Biochemist: Which surface of the target, a DUF1653 domain-containing protein, does this nanobody cover?

The target is: MRKFEIGKTYRTGSYVFEVLKRTNKTVRVIQIQHEGRSNERRYDERTCKIQDWGDREVFFAKDVTFEA

The starting nanobody is: QVQLQESGGGLVQAGGSLRLSCAASGRTDSIYAMGWFRQAPGKEREFVAAVEWRSGRAYNADSVKGRFTISRDNAKNTVSLQMNSLKPEDTAVYYCAAMSKLPSGNSLIDYWGQGTQVTVSS

Backbone model:
């Protein structure tokens, strides 16, 4: 089963989130805009519930899903 | 283009049951999964349940496990959510969603329904 890992980034469309912390049920994430560029921004730190989708973990943010 | 039409919402007493339905029409051949999300006032929309269209495998948020059952009927292009043992905390607008799978393996929510109100009174 793929799980979210602390310090890694996860992407859907143009959205990029880094996992800062986790528990068995939640991830603490921060959104990254303009990743890798000189104007890179990190903002919108939030806690999301982890969903068990069988072979991978998922969280929902910004009306999209992010998968481990 | 896919159109999603929810039905079955309403007012119910705590401990009661409701069954939500969502009919999909249009170009449904790319749908990977369908599901339900809900939004209570002042909160962000949250995942409730999803079902994979081909396999029928279902997933539920922890807060509804054992109480809600999602199912699909591929012949009718519908997904249903049977909600039992309802609690006031389940009060929300429930949205049907259709999801496609990106080449990267990520899932994208392509379409949302209009939403149907579910109100659970004590």
């Amino acid at each position: 089963m793929r799980k979210f890992e602390i310090g890694k980034t996860y992407r859907t469309g143009s959205y990029v989130f880094e996992v800062l912390k986790r528990t068995n049920k939640t991830v603490r994430v921060i959104q990254i805009q303009h990743e890798g560029r000189s104007n890179e921004r990190r903002y919108d730190e939030r806690t999301c519930k982890i969903q068990d989708w069988g072979d991978r973990e998922v969280f929902f943010a910004k009306d999209v899903t992010f998968e481990a | 283009q896919v159109q999603l039409q929810e039905s079955g919402g309403g007012l119910v007493q705590a401990g009661g049951s409701l069954r939500l339905s969502c009919a999909a029409s249009g170009r449904t051949d790319s749908i990977y999964a369908m599901g339900w999300f809900r939004q209570a006032p002042g909160k962000e929309r949250e995942f409730v349940a999803a079902v994979e269209w081909r396999s029928g495998r279902a997933y539920n948020a922890d807060s509804v496990k054992g109480r809600f059952t999602i199912s699909r009927d591929n012949a009718k292009n519908t997904v249903s959510l049977q909600m039992n043992s309802l609690k006031p905390e389940d009060t929300a607008v429930y949205y049907c969603a259709a999801m496609s799978k990106l080449p990267s393996g990520n899932s994208l929510i392509d379409y949302w329904g209009q939403g149907t109100q579910v109100t659970v009174s004590s």

Structural biologist: It covers several strands and neighboring loops. With each chain numbered sequentially, the binder's CDR3 meets target R11, T12, F60, V64, T65 and E67. Binder F47 and Y59 rest against target W53, while framework F37 and W112 contact target F60 and D63. All structures and binding effects here are computed, not measured.

Biochemist: What happens in the first step, A50Y + I109F?

Structural biologist: It is predicted to weaken binding greatly. Binder A50 grazes target W53, and I109 sits against target F60 and V64, but the variant has no reliable placement. The larger rings may crowd the interface.

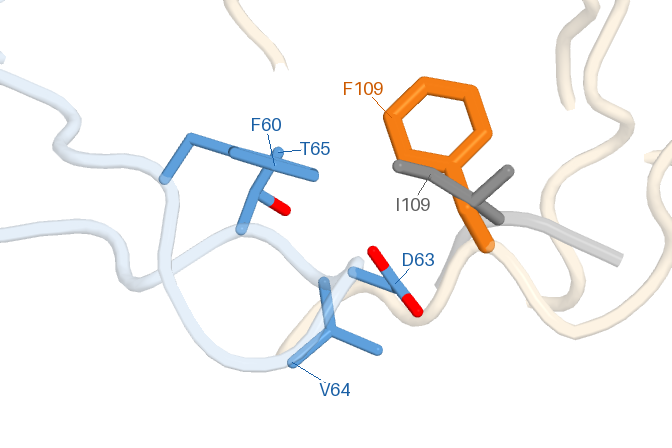
Binder I109F is shown near target F60 and V64, with the old side chain gray, the new one orange and target residues blue. Only one of the repeated predictions is pictured each time, with dashes for its possible hydrogen bonds; a bond that most other predictions lack is treated as absent in the text.

Biochemist: And Y59E + G105N + N106Q?

Structural biologist: That is expected to hurt badly, leaving the binding mode uncertain. Binder Y59 covers target W53, G105 skims target E67, and N106 hydrogen-bonds to target T12 and the R11 backbone. Glutamate may suit tryptophan poorly, and glutamine may overreach those bonds.

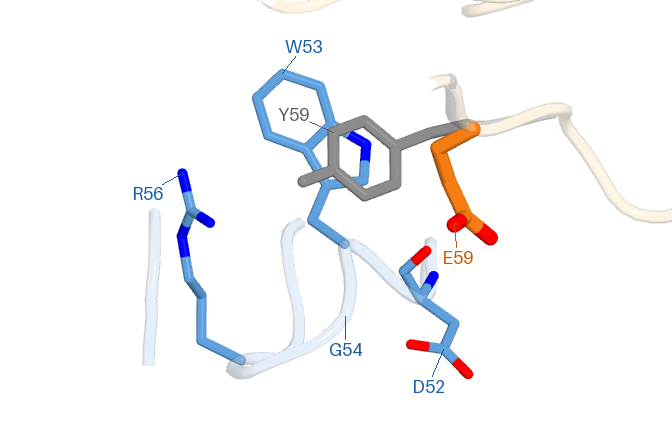
Binder Y59E is overlaid on the earlier pose beside target W53.

Biochemist: What about Y59I + L108W?

Structural biologist: The pair is far inferior by the score, with no dependable complex. Isoleucine removes the ring facing target W53, while tryptophan may overfill leucine's place against target V64.

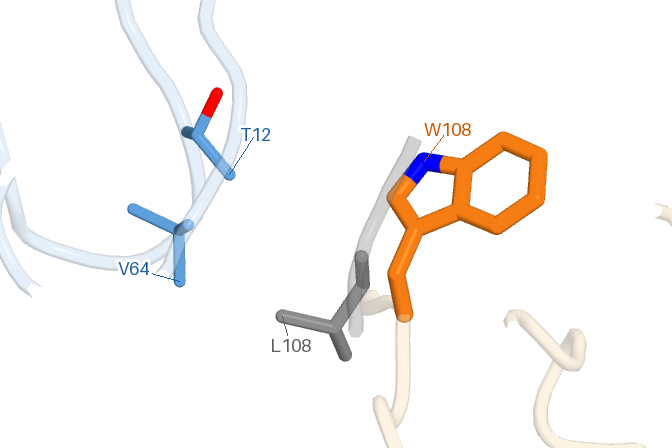
Binder L108W is overlaid near target T12 and V64.

Biochemist: How does S107D + L108H fare?

Structural biologist: It is predicted to be harmful. The binder shifts, and D107 only brushes target R11, losing serine's hydrogen bonds to target T65 and E67. Repulsion between acids may contribute. Binder H108 leaves target V64 for T12, T65 and E67, and binder I109 loses target F60.

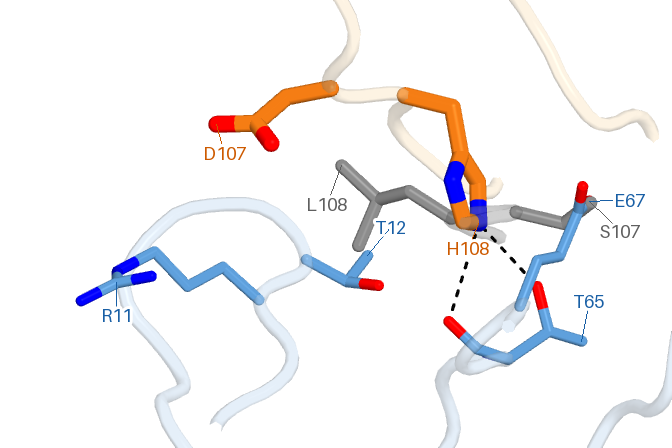
Binder S107D + L108H appears near target R11, T12, T65 and E67, with the old binder overlaid on the new pose.

Biochemist: And Y59L + G105R?

Structural biologist: This step is predicted to be very damaging. It removes the aromatic partner of target W53 and replaces a flexible glycine near target E67. No trustworthy arrangement emerges to show which matters.

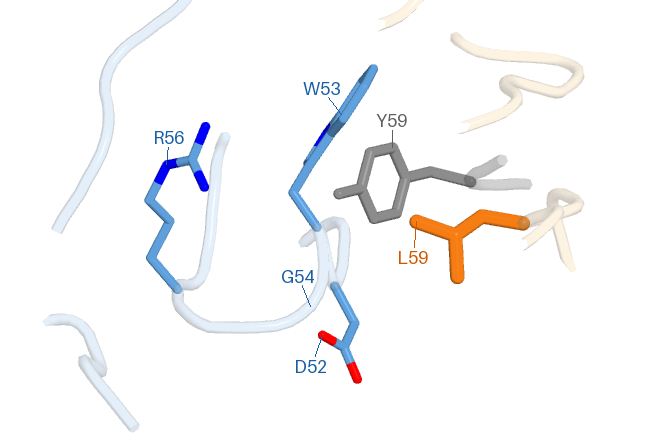
Binder Y59L is shown beside target W53.

Biochemist: What does R54I + R57F + L108R do?

Structural biologist: It is predicted to strengthen binding greatly, and becomes the parent sequence. Binder R108 keeps leucine's contact with target V64, while binder positions 54 and 57 lack stable contacts before and after. Binder N106 gains contact with target E67 and a hydrogen bond to the T65 backbone, and binder K101 no longer lies near the similarly charged target R56. Those changes may explain the gain, but no single substitution can take credit.

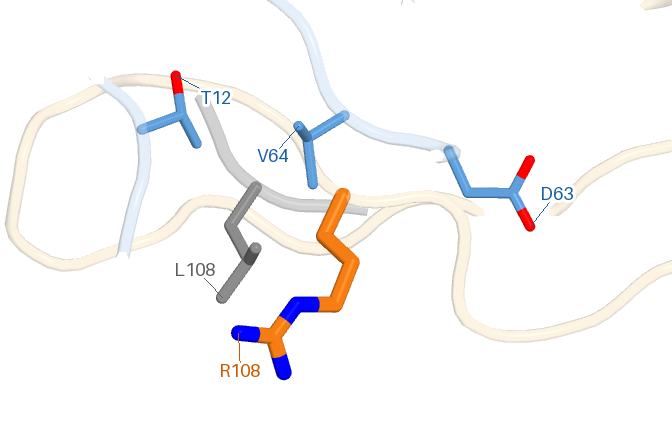
Binder L108R is shown with target T12, D63 and V64.

Biochemist: From that parent sequence, what about R108W + I109H?

Structural biologist: It is expected to hurt severely, and the binder cannot be placed reliably. In the parent sequence, R108 touches target V64, while I109 lies against target F60 and D63 and forms a backbone hydrogen bond with D63. Rigid rings may fit poorly here.

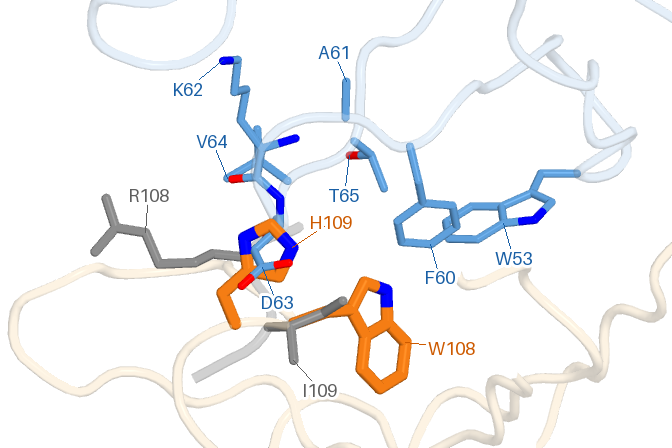
Binder R108W + I109H is overlaid near target F60, D63 and V64.

Biochemist: And L102Y + N106L + I109L?

Structural biologist: That is far inferior by the score, with no settled pose. Leucine cannot reproduce the side-chain hydrogen bonds of binder N106 to target T12 and T65. The other substitutions enlarge a residue grazing target T12 and reshape the one against target F60, so the cause is unresolved.

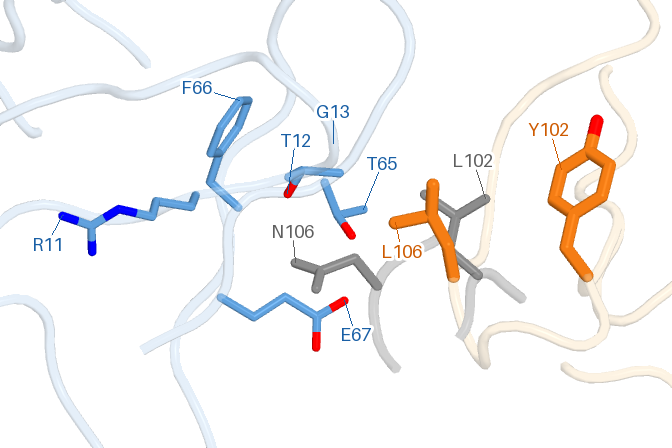
Binder L102Y + N106L is overlaid near target T12, T65 and E67.

Biochemist: What follows from L102G + G105R?

Structural biologist: Binding is predicted to weaken sharply. The original residues only skim target T12 and E67, and the variant's placement is uncertain, so contacts explain little. Moving a glycine might alter the shape of CDR3.

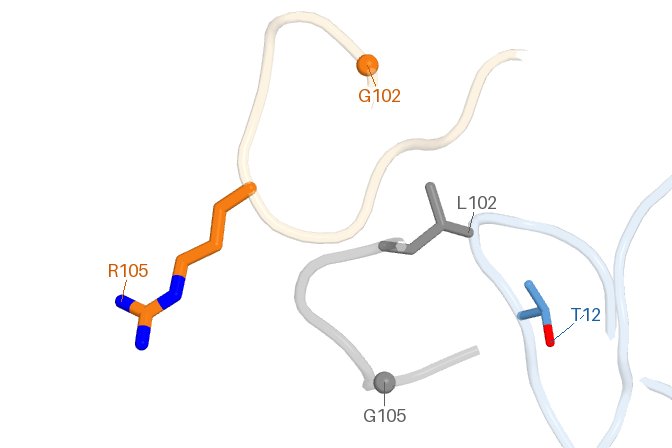
Binder L102G + G105R is overlaid beside target T12.

Biochemist: And G105S + I109Q?

Structural biologist: It is predicted to be very harmful, yielding no convincing complex. Serine may restrict the loop near target E67, and polar glutamine probably covers target F60 less well than isoleucine.

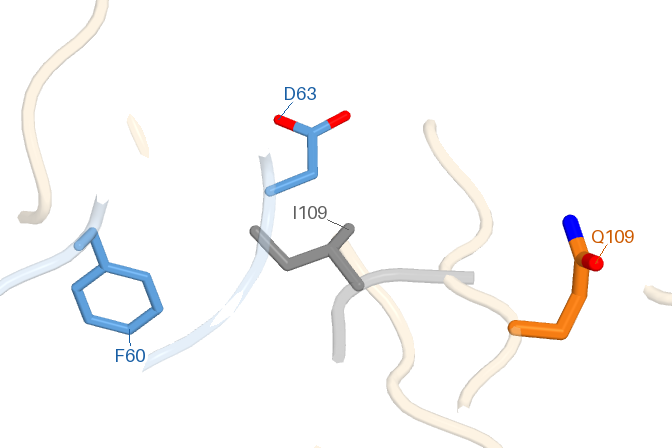
Binder I109Q is overlaid near target F60 and D63.

Biochemist: How about Y59G + N106D + S107P?

Structural biologist: This step is expected to hurt greatly, and its geometry is unresolved. Glycine removes the side chain against target W53, and aspartate brings negative charge near target E67. Proline lacks an amide hydrogen, which could disrupt serine's backbone pairing with target T65.

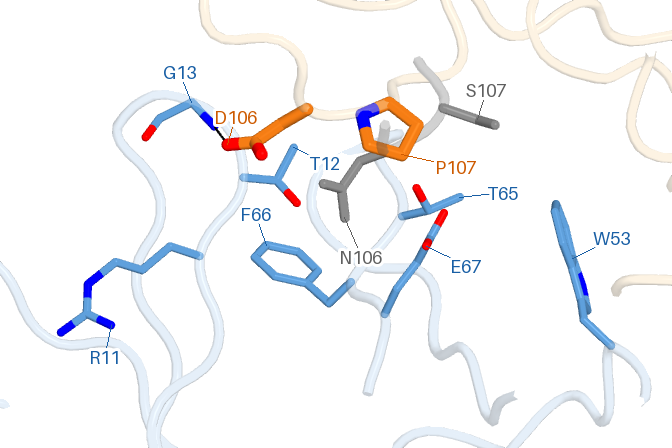
Binder N106D + S107P is shown with target T12, W53, T65 and E67.

Biochemist: And F57R + S107T?

Structural biologist: It is superior by the score and becomes the parent sequence. Binder T107 retains the backbone hydrogen bonds to target T65 and adds packing there, plausibly through its extra methyl group. The restored binder R57 lightly touches target W53 and G54, so either substitution could contribute.

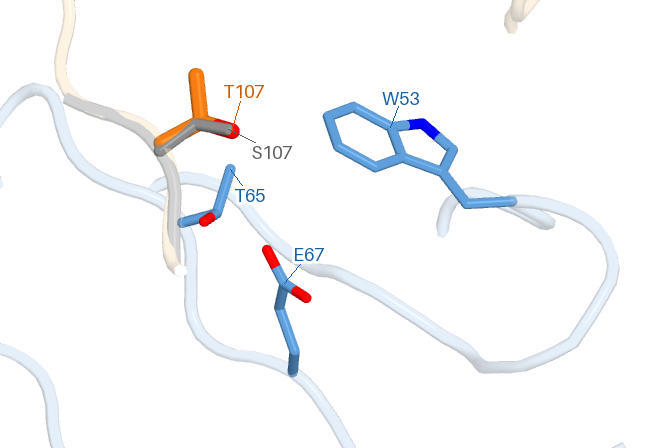
Binder S107T is shown with target W53, T65 and E67.

Biochemist: What does N106F + I109K do?

Structural biologist: It is predicted to be highly damaging, with no credible placement. Phenylalanine gives up asparagine's hydrogen bonding to target T12 and T65, while lysine puts a charge where isoleucine covers target F60. Both seem chemically mismatched.

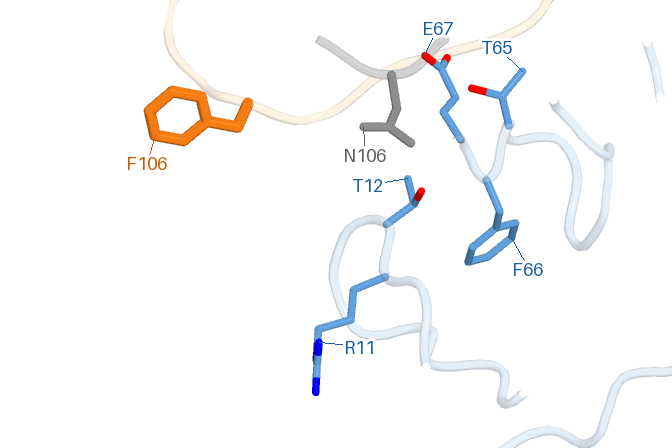
Binder N106F is overlaid near target T12, T65 and E67.

Biochemist: And Y59H + N106K?

Structural biologist: That is predicted to weaken binding substantially. Binder H59 still meets target W53, and K106 still touches target E67, but the bonds to target T12 and T65 disappear. Binder T107 also loses its backbone pairing, and R108 leaves target V64. New framework salt bridges to target R46 and D63 apparently cannot compensate.

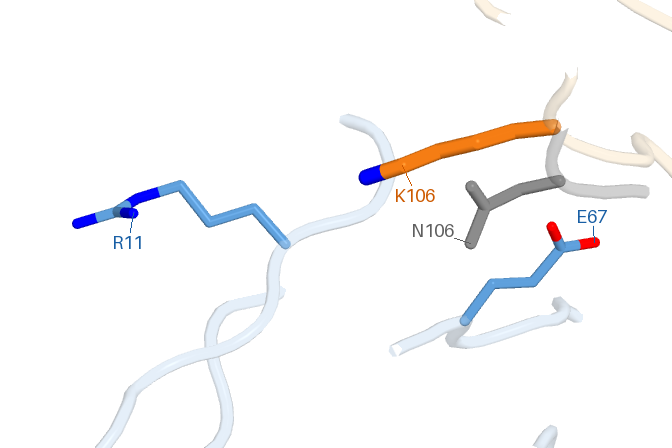
Binder N106K appears near target R11 and E67, with the old binder overlaid on the new pose.

Biochemist: What about N106S + R108S?

Structural biologist: It is inferior by the score. Binder S106 keeps the hydrogen bond to target T12 but loses T65 and E67, while binder S108 only grazes target D63 and V64. The serines may simply be too short.

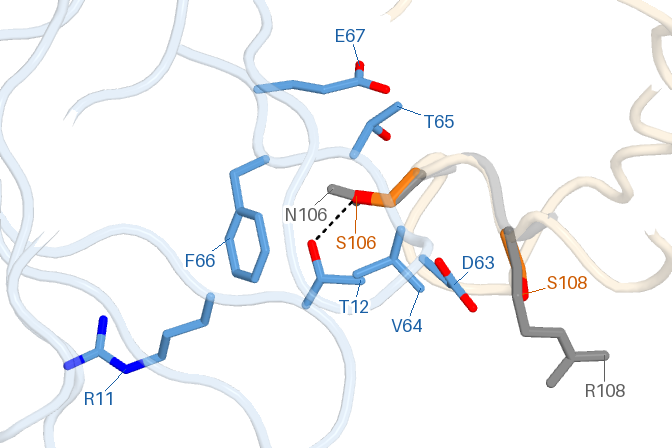
Binder N106S + R108S is shown with target T12, V64, T65 and E67.

Biochemist: And R57K + T107L?

Structural biologist: The pair is predicted to be helpful and is carried forward. Binder L107 preserves the contacts with target T65 and also reaches target W53, whereas binder K57 loses arginine's light contacts. Binder N106 now hydrogen-bonds to the target's T65 side chain and E67 backbone instead of the T65 backbone. Leucine's greater hydrophobic reach is a plausible cause, though it is not isolated.

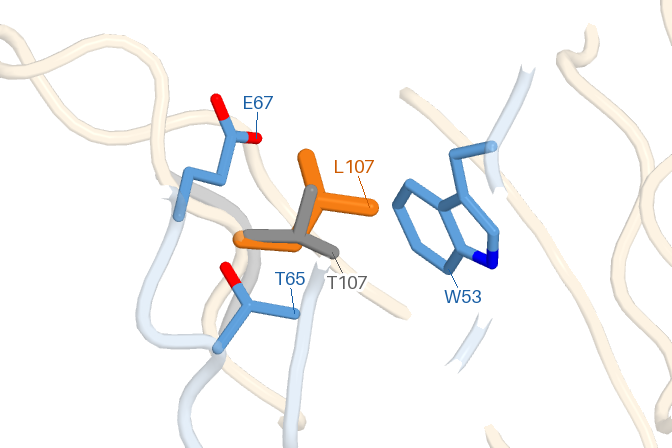
Binder T107L is shown with target W53, T65 and E67.

Biochemist: How does Y59M + N106L fare?

Structural biologist: It is expected to hurt greatly. Binder M59 still contacts target W53, and L106 lies against target T12 and E67, but asparagine's hydrogen bonds are gone. Packing alone seems insufficient, even with binder M99 now touching target F60, although losing the tyrosine may also matter.

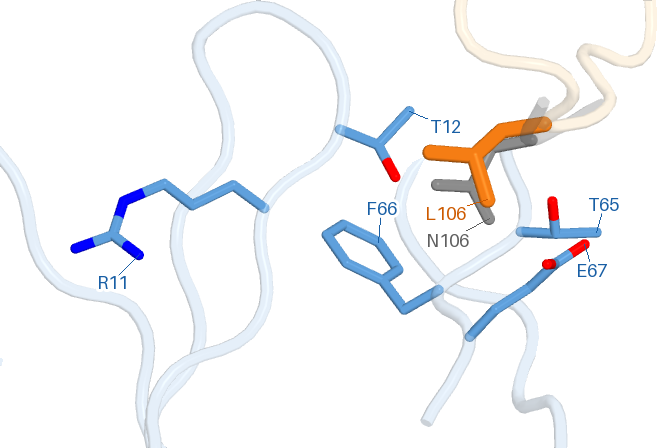
Binder N106L is shown with target T12, T65 and E67.

Biochemist: And R108F + I109N?

Structural biologist: It is far inferior by the score. Binder F108 maintains contact with target V64. Binder N109 gains a hydrogen bond to target T65 but loses target F60 and the backbone bond to D63. Binder N106 also trades its bonds to target T65 and E67 for the R11 backbone. These losses seem to outweigh a new salt bridge from binder E52 to target R56.

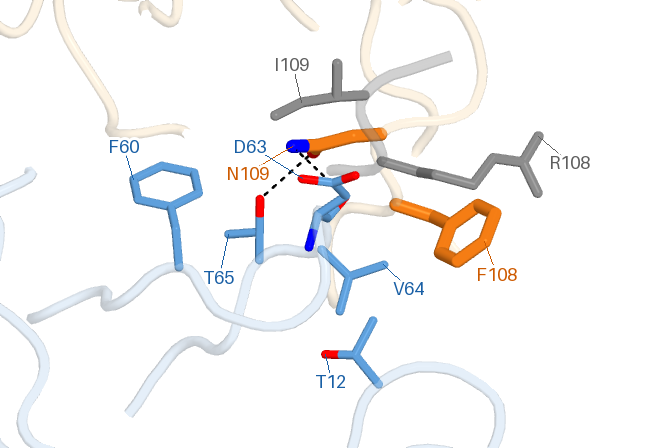
Binder R108F + I109N is shown with target F60, D63, V64 and T65.

Biochemist: Which design is best overall?

Structural biologist: The one carrying R54I + R57K + S107L + L108R. It is predicted to bind far more strongly than the start, with a confidently modelled interface.

Its sequence is: QVQLQESGGGLVQAGGSLRLSCAASGRTDSIYAMGWFRQAPGKEREFVAAVEWISGKAYNADSVKGRFTISRDNAKNTVSLQMNSLKPEDTAVYYCAAMSKLPSGNLRIDYWGQGTQVTVSS

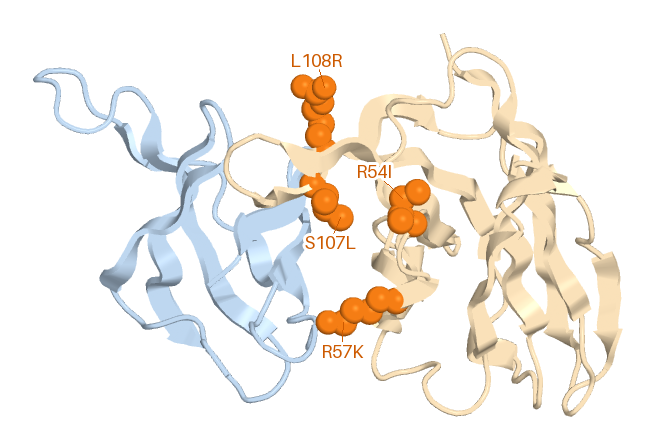
The final complex is shown with the target pale blue, the binder pale orange and side chains differing from the start as orange spheres.

Biochemist: What does this target want from a binder?

Structural biologist: The predictions favor a CDR3 whose backbone pairs with target T65 and D63. Along that loop, they favor asparagine at 106 for hydrogen bonds to target T12, T65 and E67, leucine at 107 to reach target W53, a long side chain such as arginine at 108 against target V64, and isoleucine at 109 over target F60. Binder F37, F47, Y59 and W112 supply the surrounding aromatic contacts, and binder E46 pairs with target K49.

They disfavor variants that replace binder Y59, G105, N106 or I109, put aspartate or proline at 107, or put a ring or serine at 108. Every step combines substitutions, so these preferences are inferred from recurring patterns.